# Designing a nanobody against V-type ATP synthase subunit F

The target is V-type ATP synthase subunit F from the TACK group: MRCMSERGSIASSPIAVTDDEILALAFEMIGISSKVLKGRSALIKFFRENENELPHVVFVNERVAEEISDYREDLLRRGKNKPIFAIVPDMEGSRGVRLRELSSLLARALGSEELRF

Starting nanobody, numbered sequentially along its chain: EVQLVESGGGVVQPGGSLRLSCAASGFASHLYDMAWYRQAAGIERELIASITTIRNINYVDSVKGRFTISRDNSENTMYLQMNSLRAEDTGLYYCAREGDSDNDFDYWGQGTLVTVSS

The two are predicted to dock like this:
């Protein structure tokens, strides 16, 4: 699925930010633009610097959600209504899982509304 | 292993065009922020164009409207289309990828030389 507009579609289209390249590729296969980034300070800097450009929904894995817990709490304190972080499980065994299988699991999970908000 | 290989540099007259390529290997290029830098003689490298994963394409003012950054995910390659070239565009052009654990650009190619002269 393609972004319809540089500014409008990014504001409405979800993205994924994860520390796992295989998980990021799986998101891409189901039409979710993804970024790989590791480390607490890099993640917090990324979210703070890009806050106004973030869409309403950002998918993160559990490790990333924990790394940015201070930022997520700060958003709530400031009364911000976006982004909403949708947390997916860390895929500890994903290194041995074929990419197509992981994408299928993600697609089923997203369709079943098993995401944490 | 992360590798970046630039190509497409050459000698061109003012007003001419060149297209630079940055072939990436060892990573999926669309998952990382990437950029083009240039270095003129006696000057530190300067960021001239960047492309981020969240839609942002940024240009330094001196190239805006003349240069276009893009990428082809199927070829794992980033491009810089340079039009209306000027003498001050002469320099060594590098592609770069952001580091894994910081927001700095840590991975670099060896550069491709662009010479704009009459």

All structures and binding effects described here are computed predictions, not experimental measurements.

## CDR2 and its neighbouring loops

Would the I54E mutant bind better or worse than the starting nanobody, our first template? Far worse, by prediction. The binder's Ile54, in CDR2, rests against target Ile15 and Asn50, whereas the glutamate mutant has no reliably modelled pose. Placing a charge beside the hydrophobic Ile15 is probably costly.

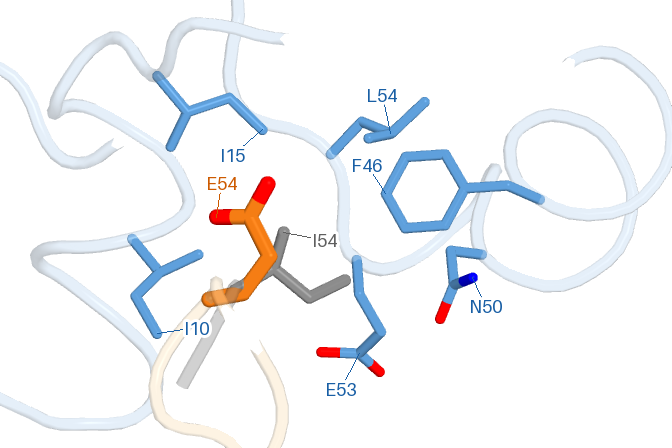
I54E laid onto the template's pose, with the old side chain gray, the new one orange, and target residues including Ile15, Phe46 and Asn50 blue. Here and below, any dashes link polar atoms that lie close in one sampled model; the discussion ignores those that don't recur across predictions.

Would D33Q/R55K hurt the binder's grip? Yes, it is predicted to weaken binding. In CDR1, Asp33 forms a salt bridge with target Lys35, which the neutral Gln33 only grazes. In CDR2, Arg55 lies against target Glu6, near the like charge of Arg7, while Lys55 meets target Glu53 instead. The lost salt bridge is a plausible cause, though the two mutations are not tested separately.

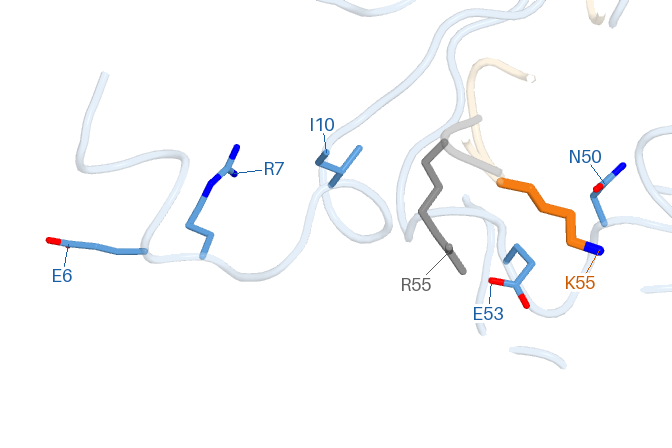
R55K, with target Glu6, Arg7, Ile10, Asn50 and Glu53.

Is the nanobody a worse binder after R55K/D100S? No, its predicted binding is about the same, and the template stays. Lys55 leaves target Glu6 and Arg7 without finding a steady partner. In CDR3, Asp100 shares a backbone-to-backbone hydrogen bond with target Lys38, which Ser100 merely brushes. Tolerance of R55K here hints that D33Q is the costly half of the previous pair.

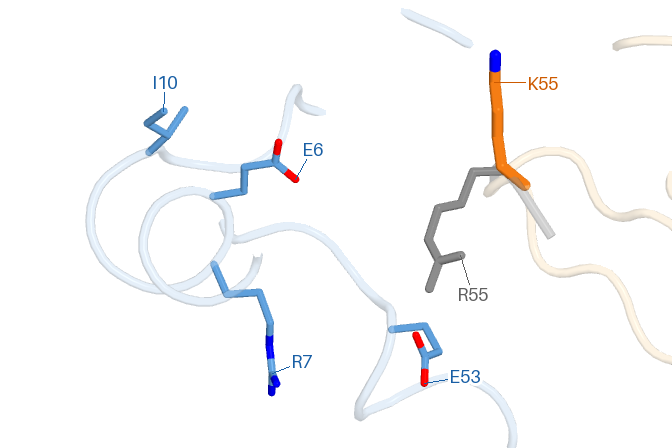
R55K, with target Glu6, Arg7, Ile10 and Glu53.

What is the expected effect of I54Q? It is expected to diminish binding greatly. The packing of binder Ile54 against target Ile15 and Asn50 again gives way to an uncertain pose. Glutamine is uncharged, so the trouble at this position seems to extend to long polar side chains generally.

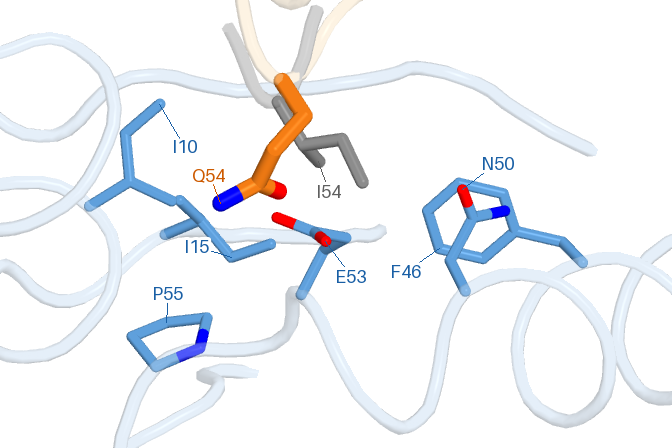
I54Q laid onto the template's pose, near target Ile15, Phe46 and Asn50.

Is L31I/I54T bad news for binding? Yes, predicted binding suffers. In CDR1, Leu31 nestles among target helix residues Glu21, Ala24, Leu25 and Glu28 and strand residues Ser34 and Val36, while binder Ile54 meets target Ile15 and Asn50. Neither replacement can be placed with confidence. Isoleucine's branching near the backbone may fit poorly, or threonine may be too polar; this mutant cannot tell us which.

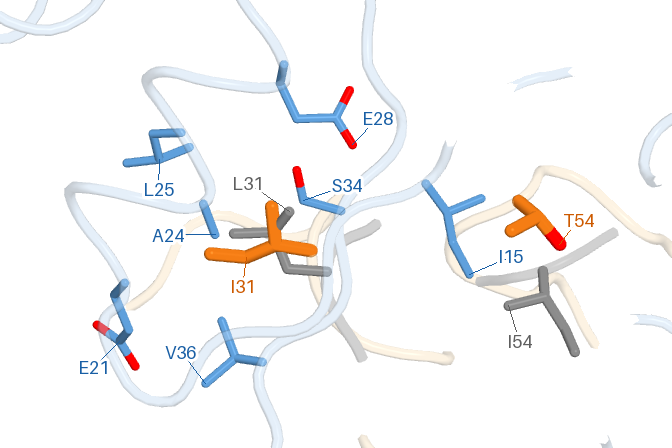
L31I/I54T, with target residues including Ile15, Ala24, Leu25 and Val36.

Would I54P bind better or worse than the template? Better, by prediction, and it becomes the new template. Like Ile54, the binder's Pro54 touches target Ile15, but it exchanges Asn50 for Phe46 and Glu53. Its compact nonpolar ring probably suits this hydrophobic patch as the polar replacements do not, and it may also stiffen the loop.

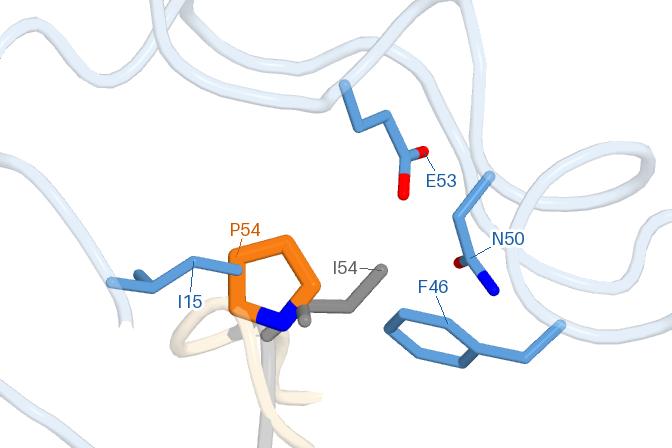
I54P, with target Ile15, Phe46, Asn50 and Glu53.

Would T53N loosen the binder's hold? Yes, it is predicted to weaken binding sharply. Thr53 in CDR2 leans on target Lys35, and with asparagine no dependable pose emerges. Threonine's branched shape and methyl group may fit against the lysine's hydrocarbon stem better than an amide does.

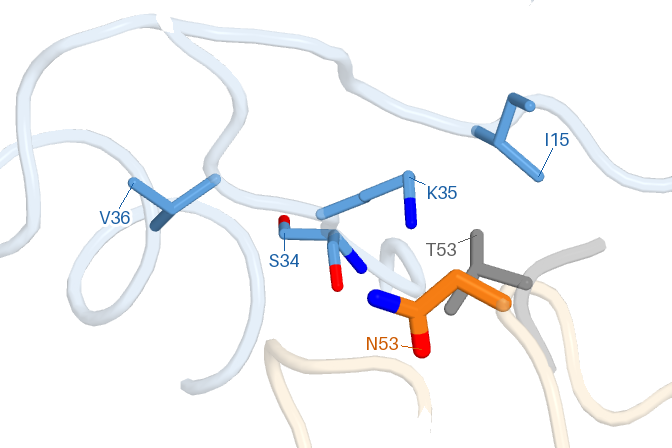
T53N laid onto the template's pose, with target Ile15, Ser34, Lys35 and Val36.

Does R55L make a worse binder than the template? No, it is predicted to bind far better, and the template now carries I54P/R55L. In the I54P design, binder Arg55 only skims target Ser33, whereas Leu55 settles against target Phe46, Asn50 and Leu54. The pose shifts, and binder Pro54 leaves target Phe46 and Glu53 while gaining Ser33. The likely benefit is that a nearly idle charged side chain becomes one that covers hydrophobic surface.

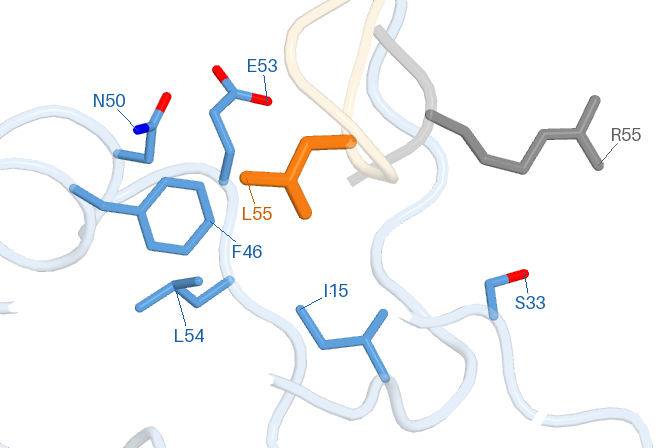
R55L, with target residues including Ser33, Phe46, Asn50 and Leu54.

What should we expect from L55G? A large predicted loss of binding. Glycine removes the binder side chain that reaches target Phe46, Asn50 and Leu54, and the pose becomes uncertain. This supports the value of leucine's packing, although a more flexible loop could also contribute.

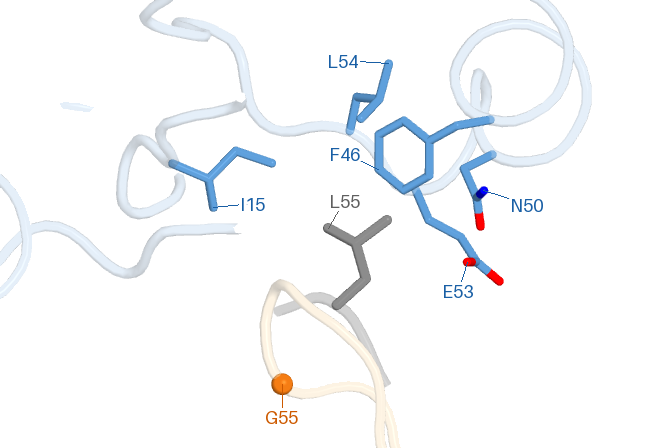
L55G, with target Ile15, Phe46, Asn50, Glu53 and Leu54.

## Around the target's Phe46 helix and Lys35 strand

Does T52L/N103K spell trouble? Yes, modelled binding declines. In CDR2, Thr52 contacts target Phe46, while the larger Leu52 meets Asn50 instead. In CDR3, Asn103 touches target Ala42 and Lys45 and hydrogen-bonds to the Ala42 backbone, but Lys103 holds no lasting contact. Repulsion from target Lys45 is plausible, though either mutation could be responsible.

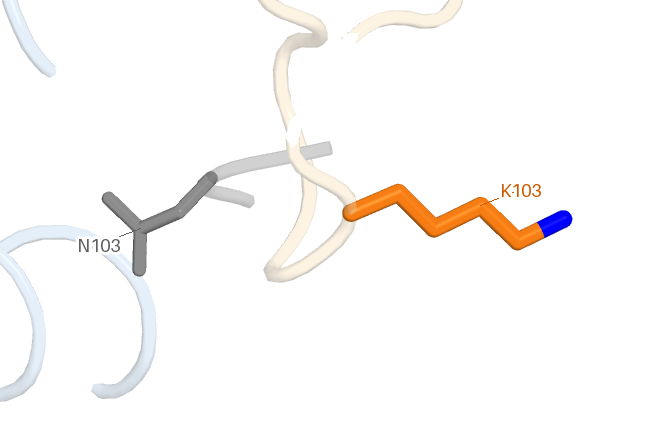
N103K, with the template laid onto the mutant's pose and no target residue near enough to draw.

Would D33E bind better or worse than the template? Far worse, the prediction says. Binder Asp33 pairs with target Lys35, yet the glutamate mutant has no trustworthy pose despite keeping the charge. One extra methylene group appears to be too much, suggesting that this site depends on reach as well as charge.

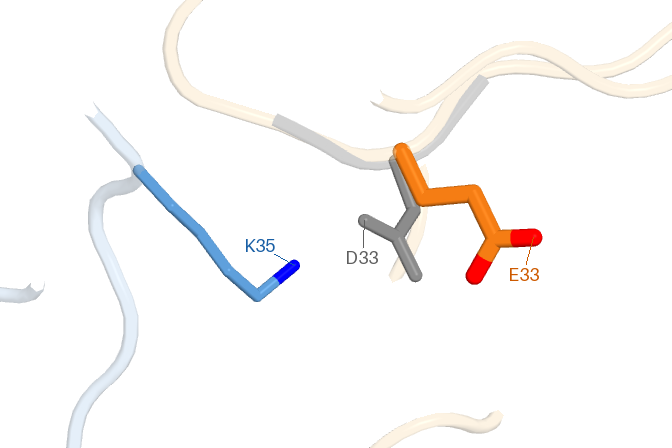
D33E laid onto the template's pose, beside target Lys35.

Would I57E hurt the grip? No, binding is expected to hold steady, and the mutation is not kept. Neither isoleucine nor glutamate at this CDR2 position makes a stable target contact, although binder Pro54 picks up target Ser34. The charge is probably tolerated because it lies outside the contact surface.

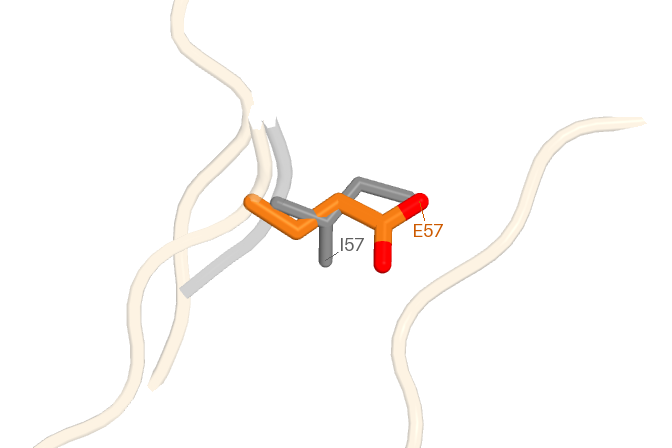
I57E, with no target residue near enough to draw.

## CDR1, CDR3 and the target's Glu21 helix

Is the nanobody a worse binder after L31S? Yes, it is predicted to bind far worse. Binder Leu31 fills the space between the target's Glu21 helix and Lys35 strand, and its backbone hydrogen-bonds to that of target Val36. With serine, the complex cannot be modelled confidently. Such a small polar side chain probably leaves this largely hydrophobic space unfilled.

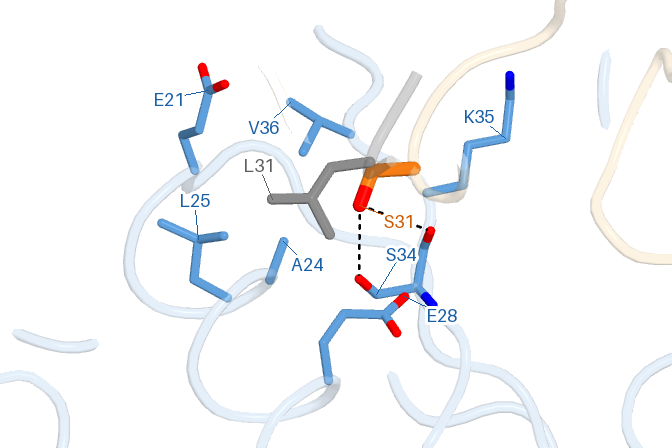
L31S, with target residues including Glu21, Ala24, Leu25, Glu28 and Val36.

What is Y32S expected to do? It is expected to reduce binding severely. Tyr32 in CDR1 hydrogen-bonds to target Glu21 and lies against Val36. Ser32 does neither and only grazes target Lys35, while binder Leu31 also loses touch with Glu21. Serine keeps a hydroxyl but apparently needs the ring to supply reach and packing.

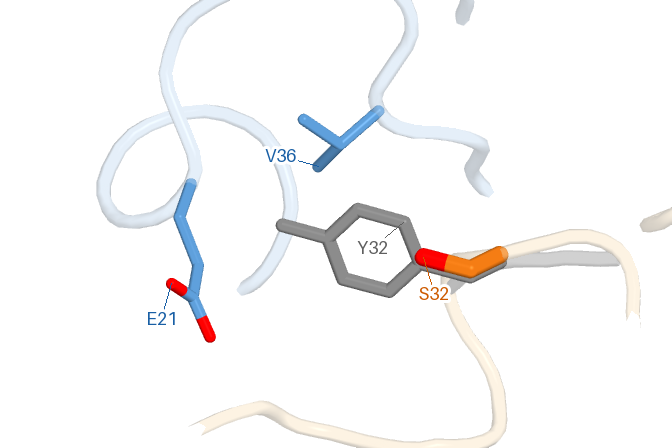
Y32S, with target Glu21 and Val36.

Is H30Y bad news? No, the prediction is neutral, so the template keeps His30. This CDR1 histidine rests on target Glu28, and tyrosine keeps that contact while adding Leu25. The contacts alone do not explain why the extra packing brings no gain.

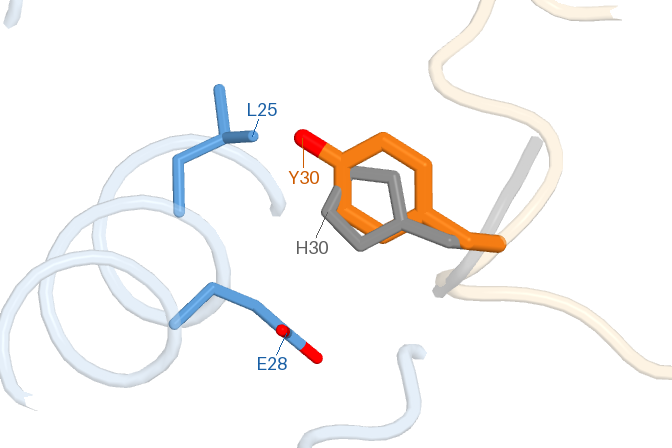
H30Y, with target Leu25 and Glu28.

Would A28P/E98W bind better or worse than the template? Better, as modelled, and both mutations are carried forward. In CDR1, the backbone hydrogen bond from Ala28 to target Glu21 gives way to Pro28 packing against Glu21 and Leu25. In CDR3, Glu98 has a salt bridge with target Lys35, while Trp98 has no steady target partner.

Nearby, binder Ser101 gains target Lys38, and binder Asp102 gains target Gly39 and a hydrogen bond to the Ser41 backbone. Binder Leu31 and Asn103 lose their packing against target Glu21 and Ala42, respectively. Proline's packing, a rearranged CDR3 or both may explain the improvement, so neither mutation earns the credit alone.

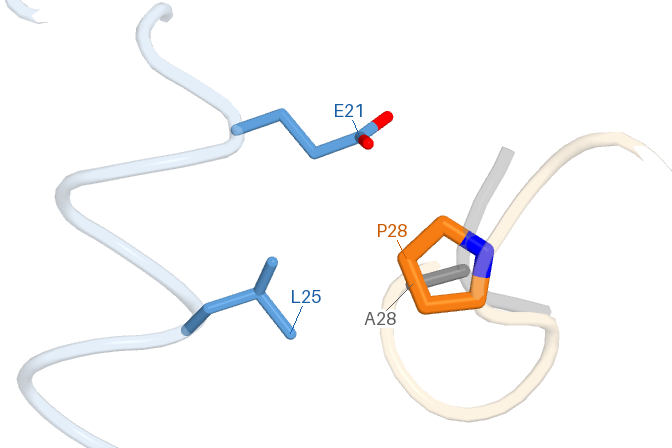
A28P, with target Glu21 and Leu25.

## The whole interface

The best design overall carries A28P/I54P/R55L/E98W. It has a confidently modelled interface and is predicted to bind far better than the starting nanobody.

Its sequence is: EVQLVESGGGVVQPGGSLRLSCAASGFPSHLYDMAWYRQAAGIERELIASITTPLNINYVDSVKGRFTISRDNSENTMYLQMNSLRAEDTGLYYCARWGDSDNDFDYWGQGTLVTVSS

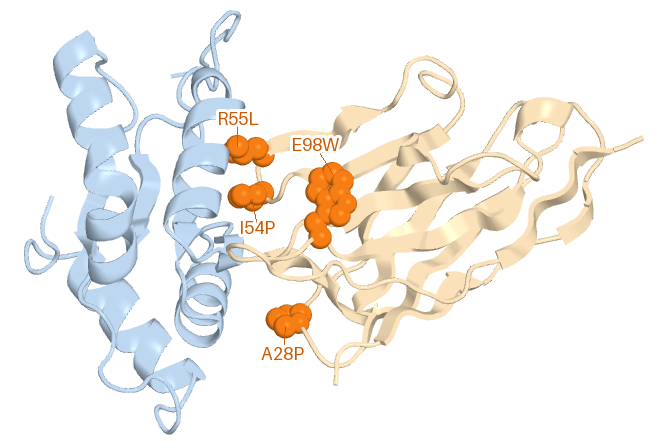
The final complex, with the target pale blue, the binder pale orange, and side chains that differ from the start as orange spheres.

In CDR1, the predictions favor leucine at 31 between the target's helix and strand, tyrosine at 32 reaching target Glu21 and Val36, and the short aspartate at 33 paired with target Lys35. In CDR2, they favor threonine at 53 against that same lysine, followed by nonpolar proline and leucine at 54 and 55 for the patch around target Ile15 and Phe46. Binder Pro28 and Trp98 are favored as a pair, with CDR3 hydrogen-bonding to the target backbone at Lys38, Ser41 and Ala42.

The predictions argue against long polar side chains at binder position 54, against cutting 31, 32 or 55 down to a tiny residue, and against the T52L/N103K pair. Binder positions 30 and 57 tolerate the mutations tried. Beside target Lys35, however, the modelled fit looks exacting, and even mild-looking mutations such as D33E and T53N are best avoided.